Q: The target is a DUF3617 domain-containing protein from Ectothiorhodospira: MRIRPLILTAAVALLLPLGVQADELDIQPGQWEFTNVTSVEGDTPFPEQTHTSTECITAEDVARGPDFLQVEENCEVSNMDMTSSSMTYDMVCVEDGMEVDMRAELQFMGDRMEGHMTANLESPMGPLVMRTDITGERIGECE

The starting binder is: QKRSFGQRIFRQLKQIAYAAIIVAFAIIEDEDEREEKREIYIEFFLKNMKDEEELRELAELLKEFSPDFSEEQKERARAIIREIEEKLEQ

Here is the predicted structure of the unmutated complex.
């Protein structure tokens, strides 16, 4: 009675300050340009779609960690594995009975990021699988 | 608009999925099969699309495929999009 609870508590407490939890993502705040290249797998011929966008990433955004993604309430993230240089997770979104299952793998390198996302959904033509390859680059200060 | 990074990716994926589904319908060459499946495809869009702007964006995206499809396939895609649009307006 007198030893087991105290030993377990002390061991857990000693490990927490070592940063097992808490490195910020290796993303420099600033103006970023992202390029997404999406392809559809399967028998349907569909050309790759490229989207380029810019956005301001603030130090507050970086400090949010997993909340950086800011997913809607109809989405649930699971299996999150994060370091300062990587983030992998599953995400399931449900809208009006349509379920979209996603897996993301992202790498962060300070002024660049890259990764991909795979999405699966049921459709009138059967299972639909999409892959998006993501690249990002810091291009300057926010306006 | 002030969409998050994750929200922007999800919207892009939805639009691409919708376009791929329209293409899958338009390339069905057997007229009897295509007519049999048409209602299933339309019901999918009516259930899942809530915003006429999504439909307009879809129509714009599909114009990028014009060089790769026959005129008949393009008209099938336009016709089903018009039917969806009309049903959303009721």
């Amino acid at each position: 009675m007198r030893i087991r609870p105290l030993i377990l508590t002390a061991a857990v407490a000693l490990l927490l300050p070592l940063g097992v939890q808490a490195d910020e993502l290796d993303i420099q705040p600033g103006q970023w340009e992202f390029t997404n290249v999406t392809s559809v797998e399967g028998d349907t011929p569909f050309p790759e779609q490229t989207h380029t966008s810019t956005e301001c990433i603030t130090a507050e955004d970086v400090a949010r960690g997993p909340d950086f993604l800011q997913v809607e309430e109809n989405c649930e993230v699971s299996n999150m594995d994060m370091t300062s240089s990587s983030m992998t997770y599953d995400m399931v979104c449900v809208e009006d009975g349509m379920e979209v299952d996603m897996r993301a793998e992202l790498q962060f390198m300070g002024d660049r990021m890259e990764g991909h996302m795979t999405a699966n959904l049921e459709s009138p033509m059967g299972p639909l699988v999409m892959r998006t390859d993501i690249t990002g680059e810091r291009i300057g200060e926010c306006e | 608009q002030k969409r998050s990074f994750g929200q922007r990716i999800f919207r892009q994926l939805k639009q691409i999925a919708y376009a791929a589904i329209i293409v899958a319908f338009a390339i069905i060459e057997d007229e009897d099969e295509r007519e049999e499946k048409r209602e299933i495809y339309i019901e999918f869009f009516l259930k899942n699309m809530k915003d006429e702007e999504e439909l307009r964006e879809l129509a714009e995206l599909l114009k990028e495929f014009s060089p790769d499809f026959s005129e008949e396939q393009k008209e099938r895609a336009r016709a089903i999009i018009r039917e969806i649009e009309e049903k959303l307006e009721q």

A: All structures and binding effects discussed here are computed, not measured.

Q: The first candidate is F10W+I40A+E64Q. Binder Phe10 rests against target Cys93, Glu95, Val100 and Met102; the other sites make little contact. What happens?

A: The set is predicted to be tolerated, without gain, so the starting design remains the parent. Trp10 reaches target Glu72 and Met98 and hydrogen-bonds to Glu95, suggesting room for a larger ring.

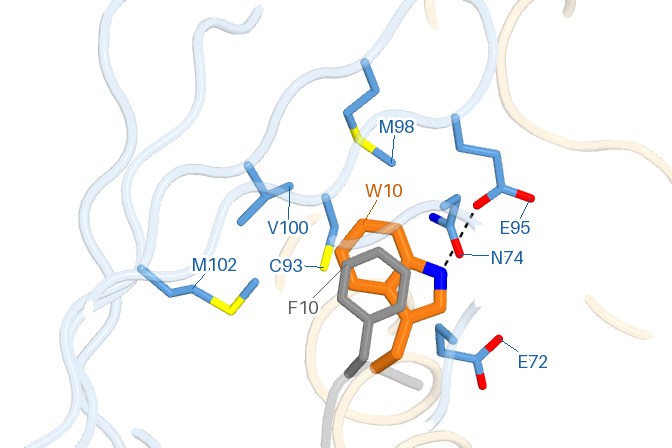
F10W (old side chain gray, new orange) with target Glu72, Glu95 and Met102 in blue. Here and below, any dashes link polar atoms that lie close in one sampled model; the text counts only contacts that most of the models share.

Q: What about F5Y+Q12L+L61V? Binder Phe5 touches target Phe34 and Ile134, Gln12 hydrogen-bonds to target Asn36 and touches His51, and Leu61 grazes target Gln49.

A: It scores level with the parent. Tyr5 trades target Ile134 for Glu55. Leu12 keeps only target His51, so the Asn36 hydrogen bond may be dispensable.

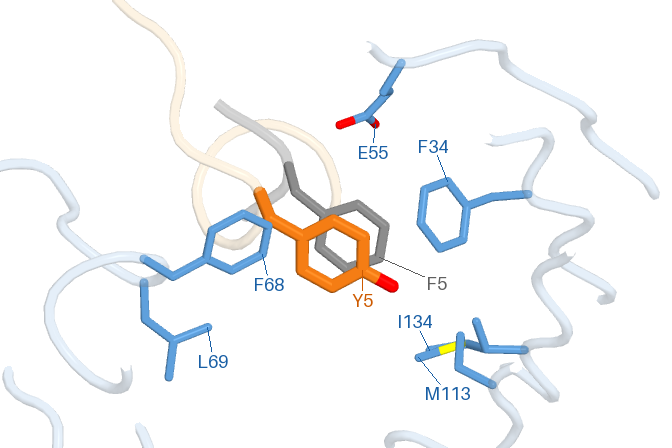
F5Y beside target Phe34, Glu55 and Ile134.

Q: And I16W+A20Y+L61S? Binder Ile16 meets target Thr38, Phe46, Gln49 and Met130, while Ala20 faces target Val40 and Phe46.

A: Predicted affinity is lower. Trp16 loses target Phe46 and Met130, Tyr20 hydrogen-bonds to the target backbone, and Ser61 has no stable partner. The binder shifts, perhaps to accommodate the bulky rings.

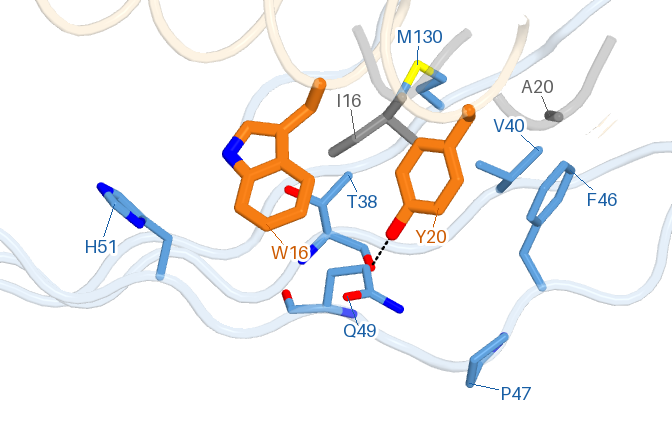
I16W+A20Y among target Thr38, Phe46, Gln49 and Met130.

Q: How does F5Y fare alone, beside target Phe34 and Ile134?

A: Predicted affinity is essentially unchanged. Tyr5 keeps both partners and hydrogen-bonds to target Asn36, which may only repay the cost of taking its hydroxyl out of water.

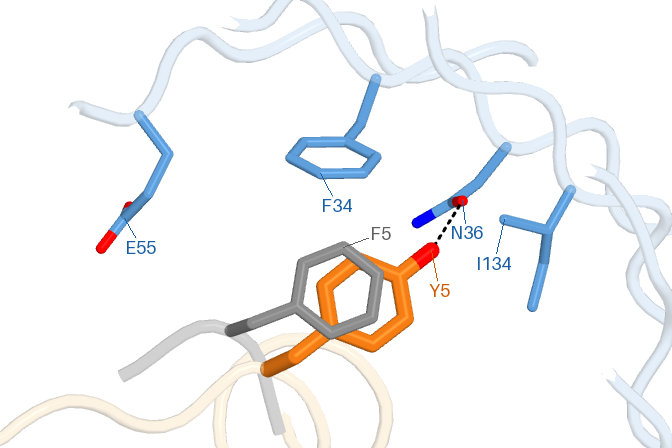
F5Y with target Phe34, Asn36 and Ile134.

Q: F44I replaces a ring in the binder's second helix that lies against target Met98 and Pro124. What follows?

A: The mutation is predicted to be very damaging. Ile44 retains target Pro124 but loses Met98, and contacts rearrange near the binder's N-terminus. The shorter, branched side chain probably cannot span this patch.

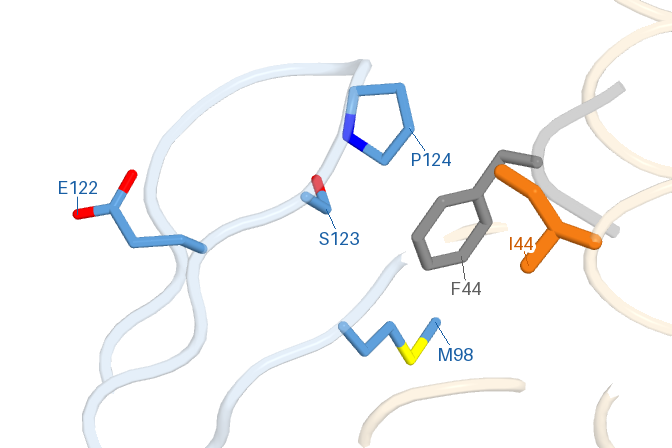
F44I beside target Met98 and Pro124.

Q: What of F10W+Q12D+K47N? It revisits binder Phe10 and Gln12 and changes Lys47, which skims target Asp96 and Gly97.

A: It scores below the parent. Trp10 holds only target Val100 and Met102, and Asp12 scarcely reaches target Asn36 and His51. Since Trp10 is tolerated in another combination, the short, charged aspartate is a plausible but unproven cause.

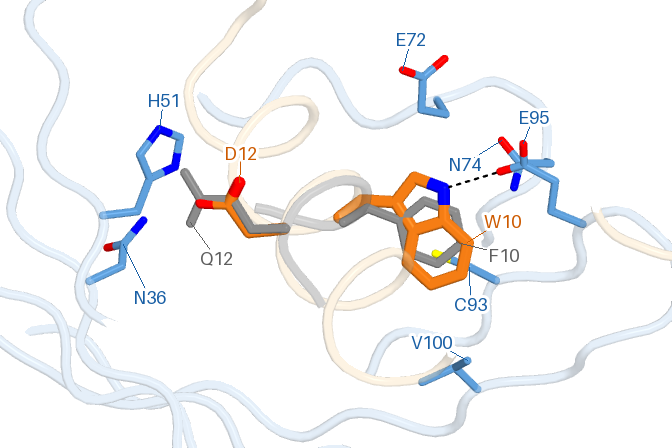
F10W+Q12D with target Asn36, His51, Glu95 and Val100.

Q: K50E reverses the charge of a binder loop residue that forms a salt bridge with target Asp96. Does that matter?

A: The reversal is predicted to be tolerated. Glu50 still touches target Asp96, despite like charges there and at Glu95. Water may screen the repulsion.

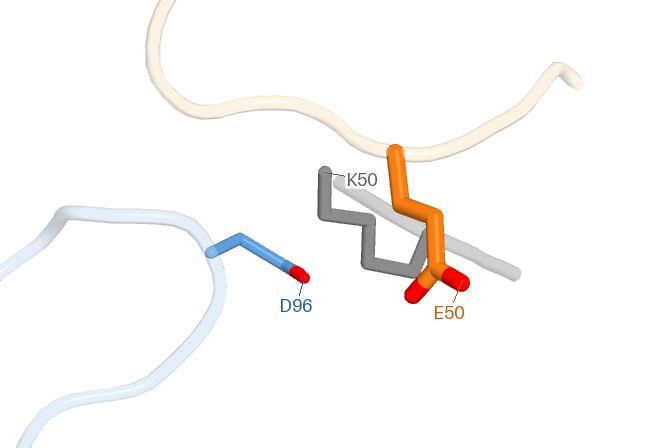
K50E next to target Asp96.

Q: And I27P, where the binder's first helix leans on target Pro45?

A: This is predicted to impair binding severely. Pro27 loses that contact, while binder Ile21 and Ala24 release target Pro124 and Met125. Lacking a backbone amide hydrogen, proline likely distorts the helix.

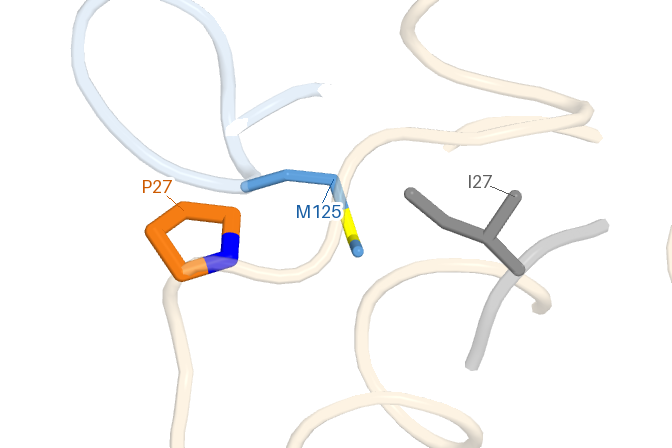
I27P near target Met125, with the old binder overlaid on the new pose.

Q: Q12S+I40V+K47R changes the binder's partner for target Asn36 and His51, plus two peripheral residues. How does it compare?

A: It is predicted to be damaging. Arg47 meets target Asp96, but Ser12 makes no lasting contact. Alongside the leucine and aspartate variants, this suggests that reaching target His51 matters, though none is tested alone.

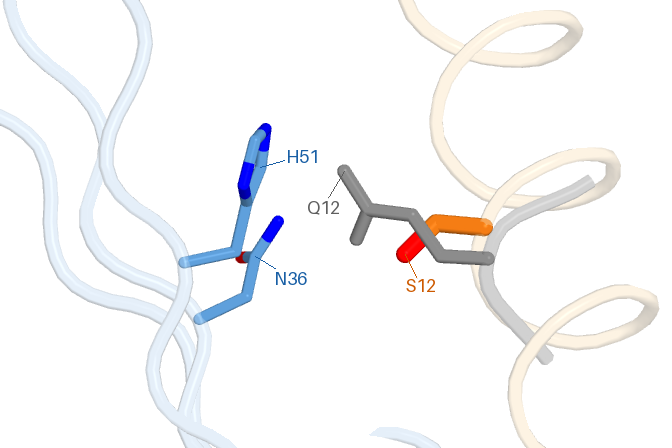
Q12S with target Asn36 and His51.

Q: What does F44W do where binder Phe44 meets target Met98 and Pro124?

A: It is predicted to improve binding and becomes the parent. Trp44 keeps both partners, adds target Leu121 and Ser123, and hydrogen-bonds to the Glu122 backbone. The indole's broad face and NH group probably both help.

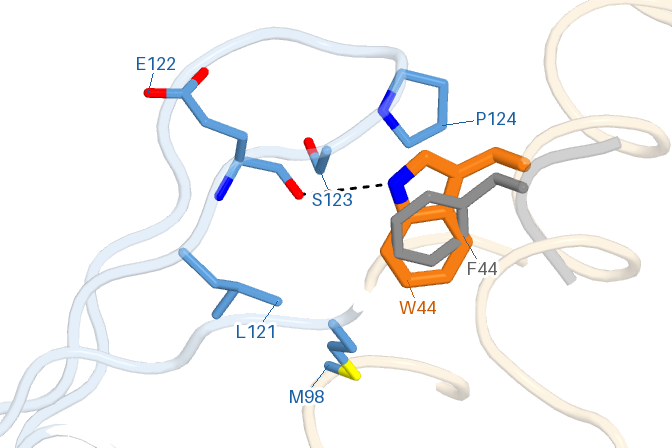
F44W among target Met98, Glu122 and Pro124.

Q: On that parent comes Q7M+L13I+F65Q. Binder Gln7 touches target Glu72, Leu13 touches target Met130, and third-helix Phe65 covers target Phe46 and Pro47. What is the result?

A: The combination is predicted to be advantageous and is carried forward. Met7 adds target Val71 and Cys75, Ile13 adds target Ala119, and Gln65 moves to target Gln49. Binder Phe5 and Ile9 also gain contacts. The first helix may fit more snugly, but no single mutation can be credited.

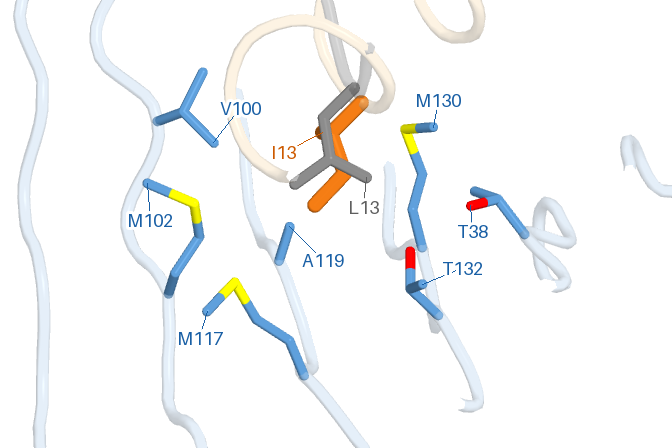
L13I with target Met117, Ala119 and Met130.

Q: How about R8Y+A20W+K50Y? Binder Arg8 forms a salt bridge with target Glu55, Ala20 now just brushes target Val40, Phe46 and Met125, and Lys50 touches target Asp96.

A: This candidate scores below the new parent. Tyr8 loses the salt bridge. Trp20 makes broad contact, but binder Ile16 loses target Phe46, and Met7 loses target Val71 and Cys75. Crowding, the missing charge or both could be responsible.

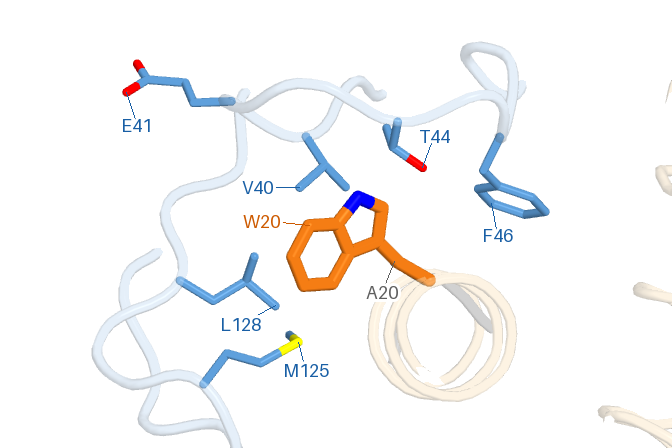
A20W among target Val40, Thr44, Phe46 and Met125.

Q: And F69Y, at a binder loop residue that grazes target Pro45?

A: Predicted affinity stays about the same, so the parent stands. Tyr69 hydrogen-bonds to the target Pro45 backbone, but binder Val23 loses that proline, possibly cancelling the benefit.

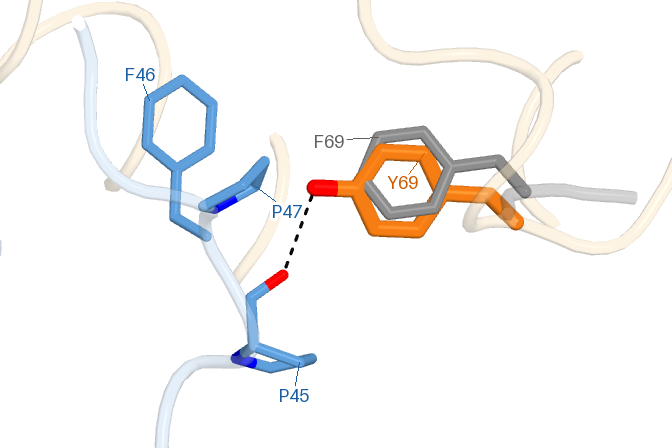
F69Y near target Pro45, Phe46 and Pro47.

Q: What happens with I16S+W44V+Q65K? Binder Ile16 spans target Thr38, Phe46, Gln49 and Met130, Trp44 bridges target Met98 and Pro124, and Gln65 touches target Gln49.

A: Predicted affinity is far lower. Ser16 keeps only target Thr38, while Val44 and Lys65 lack stable contacts. Lost hydrophobic packing is the likely reason, consistent with F44I, though the effects cannot be separated.

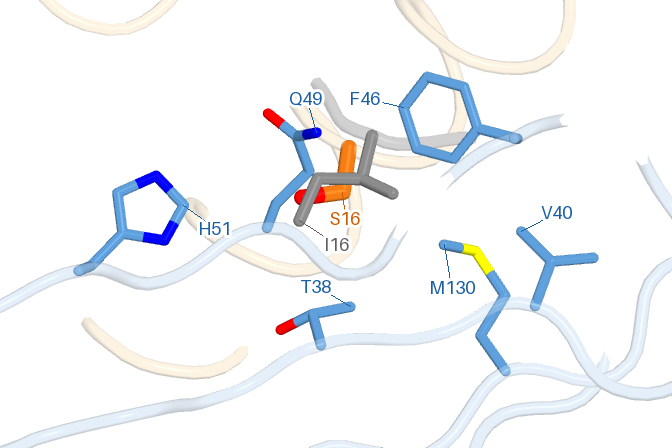
I16S with target Thr38, Phe46, Gln49 and Met130.

Q: What about E64D, at a third-helix binder position with no consistent target contact?

A: It scores alongside the parent and is not kept. Asp64 also lacks a partner, which may explain why shortening it matters little.

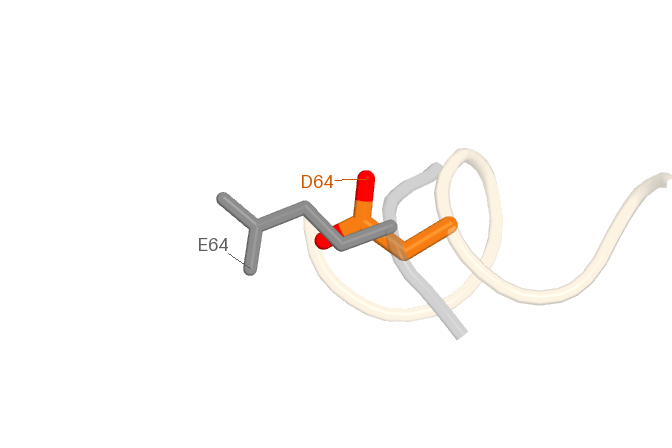
E64D, with no target residue close enough to draw.

Q: And V23Y+Y41R+F69L? Binder Val23 sits on target Pro45 and Phe46, Tyr41 on target Pro124, and Phe69 skims target Pro45.

A: Together they are predicted to impair binding. Tyr23 adds target Pro47, but Arg41 and Leu69 disengage, and binder Trp44 loses its hydrogen bond. Removing the ring beside target Pro124 may unsettle that patch.

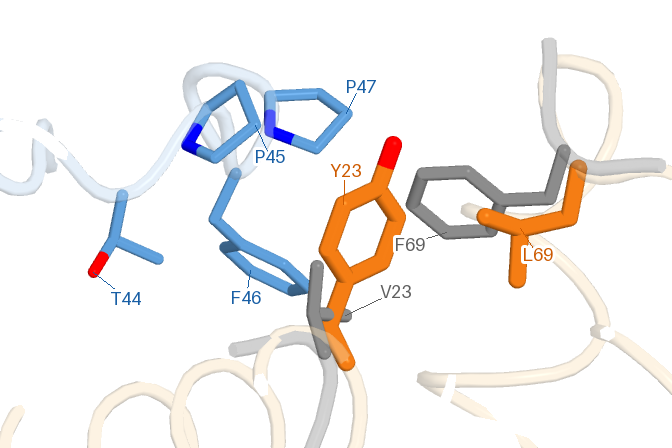
V23Y+F69L with target Pro45, Phe46 and Pro47.

Q: Which design comes out best overall?

A: The one carrying Q7M+L13I+F44W+F65Q, with a confidently modelled interface and predicted affinity far higher than at the start: QKRSFGMRIFRQIKQIAYAAIIVAFAIIEDEDEREEKREIYIEWFLKNMKDEEELRELAELLKEQSPDFSEEQKERARAIIREIEEKLEQ

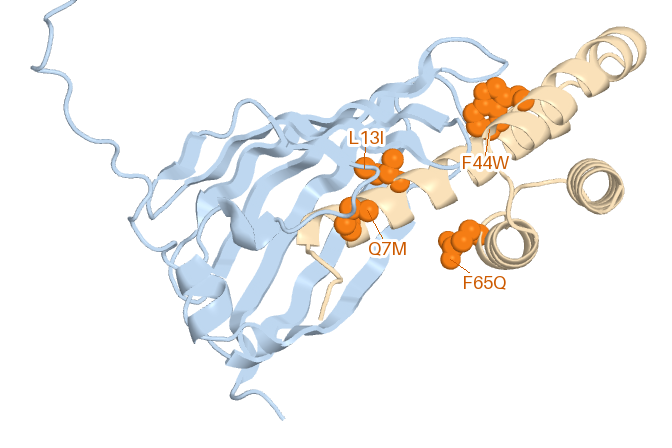
The final complex, with the target pale blue, the binder pale orange and the mutated side chains as orange spheres.

Q: What does this target want from a binder?

A: The predictions favor a hydrophobic face on the binder's first helix, laid across the target's methionine-rich strands: aromatics at 5 and 10, and aliphatic side chains at 9, 13, 16 and 21. Met7 and Ile13 are favored as a set with Gln65. Binder position 12 seems to need enough length to reach target His51, while Arg8, Arg11 and Lys14 pair with the target's acidic residues. The clearest single preference is tryptophan at binder position 44, covering target Met98 and Pro124, with binder Tyr41 alongside.

The predictions argue against smaller side chains at binder position 44 and proline at 27. Less firmly, since these mutations come in groups, they disfavor bulky rings at 20, serine or tryptophan at 16, short residues at 12, and replacing Arg8 or Tyr41.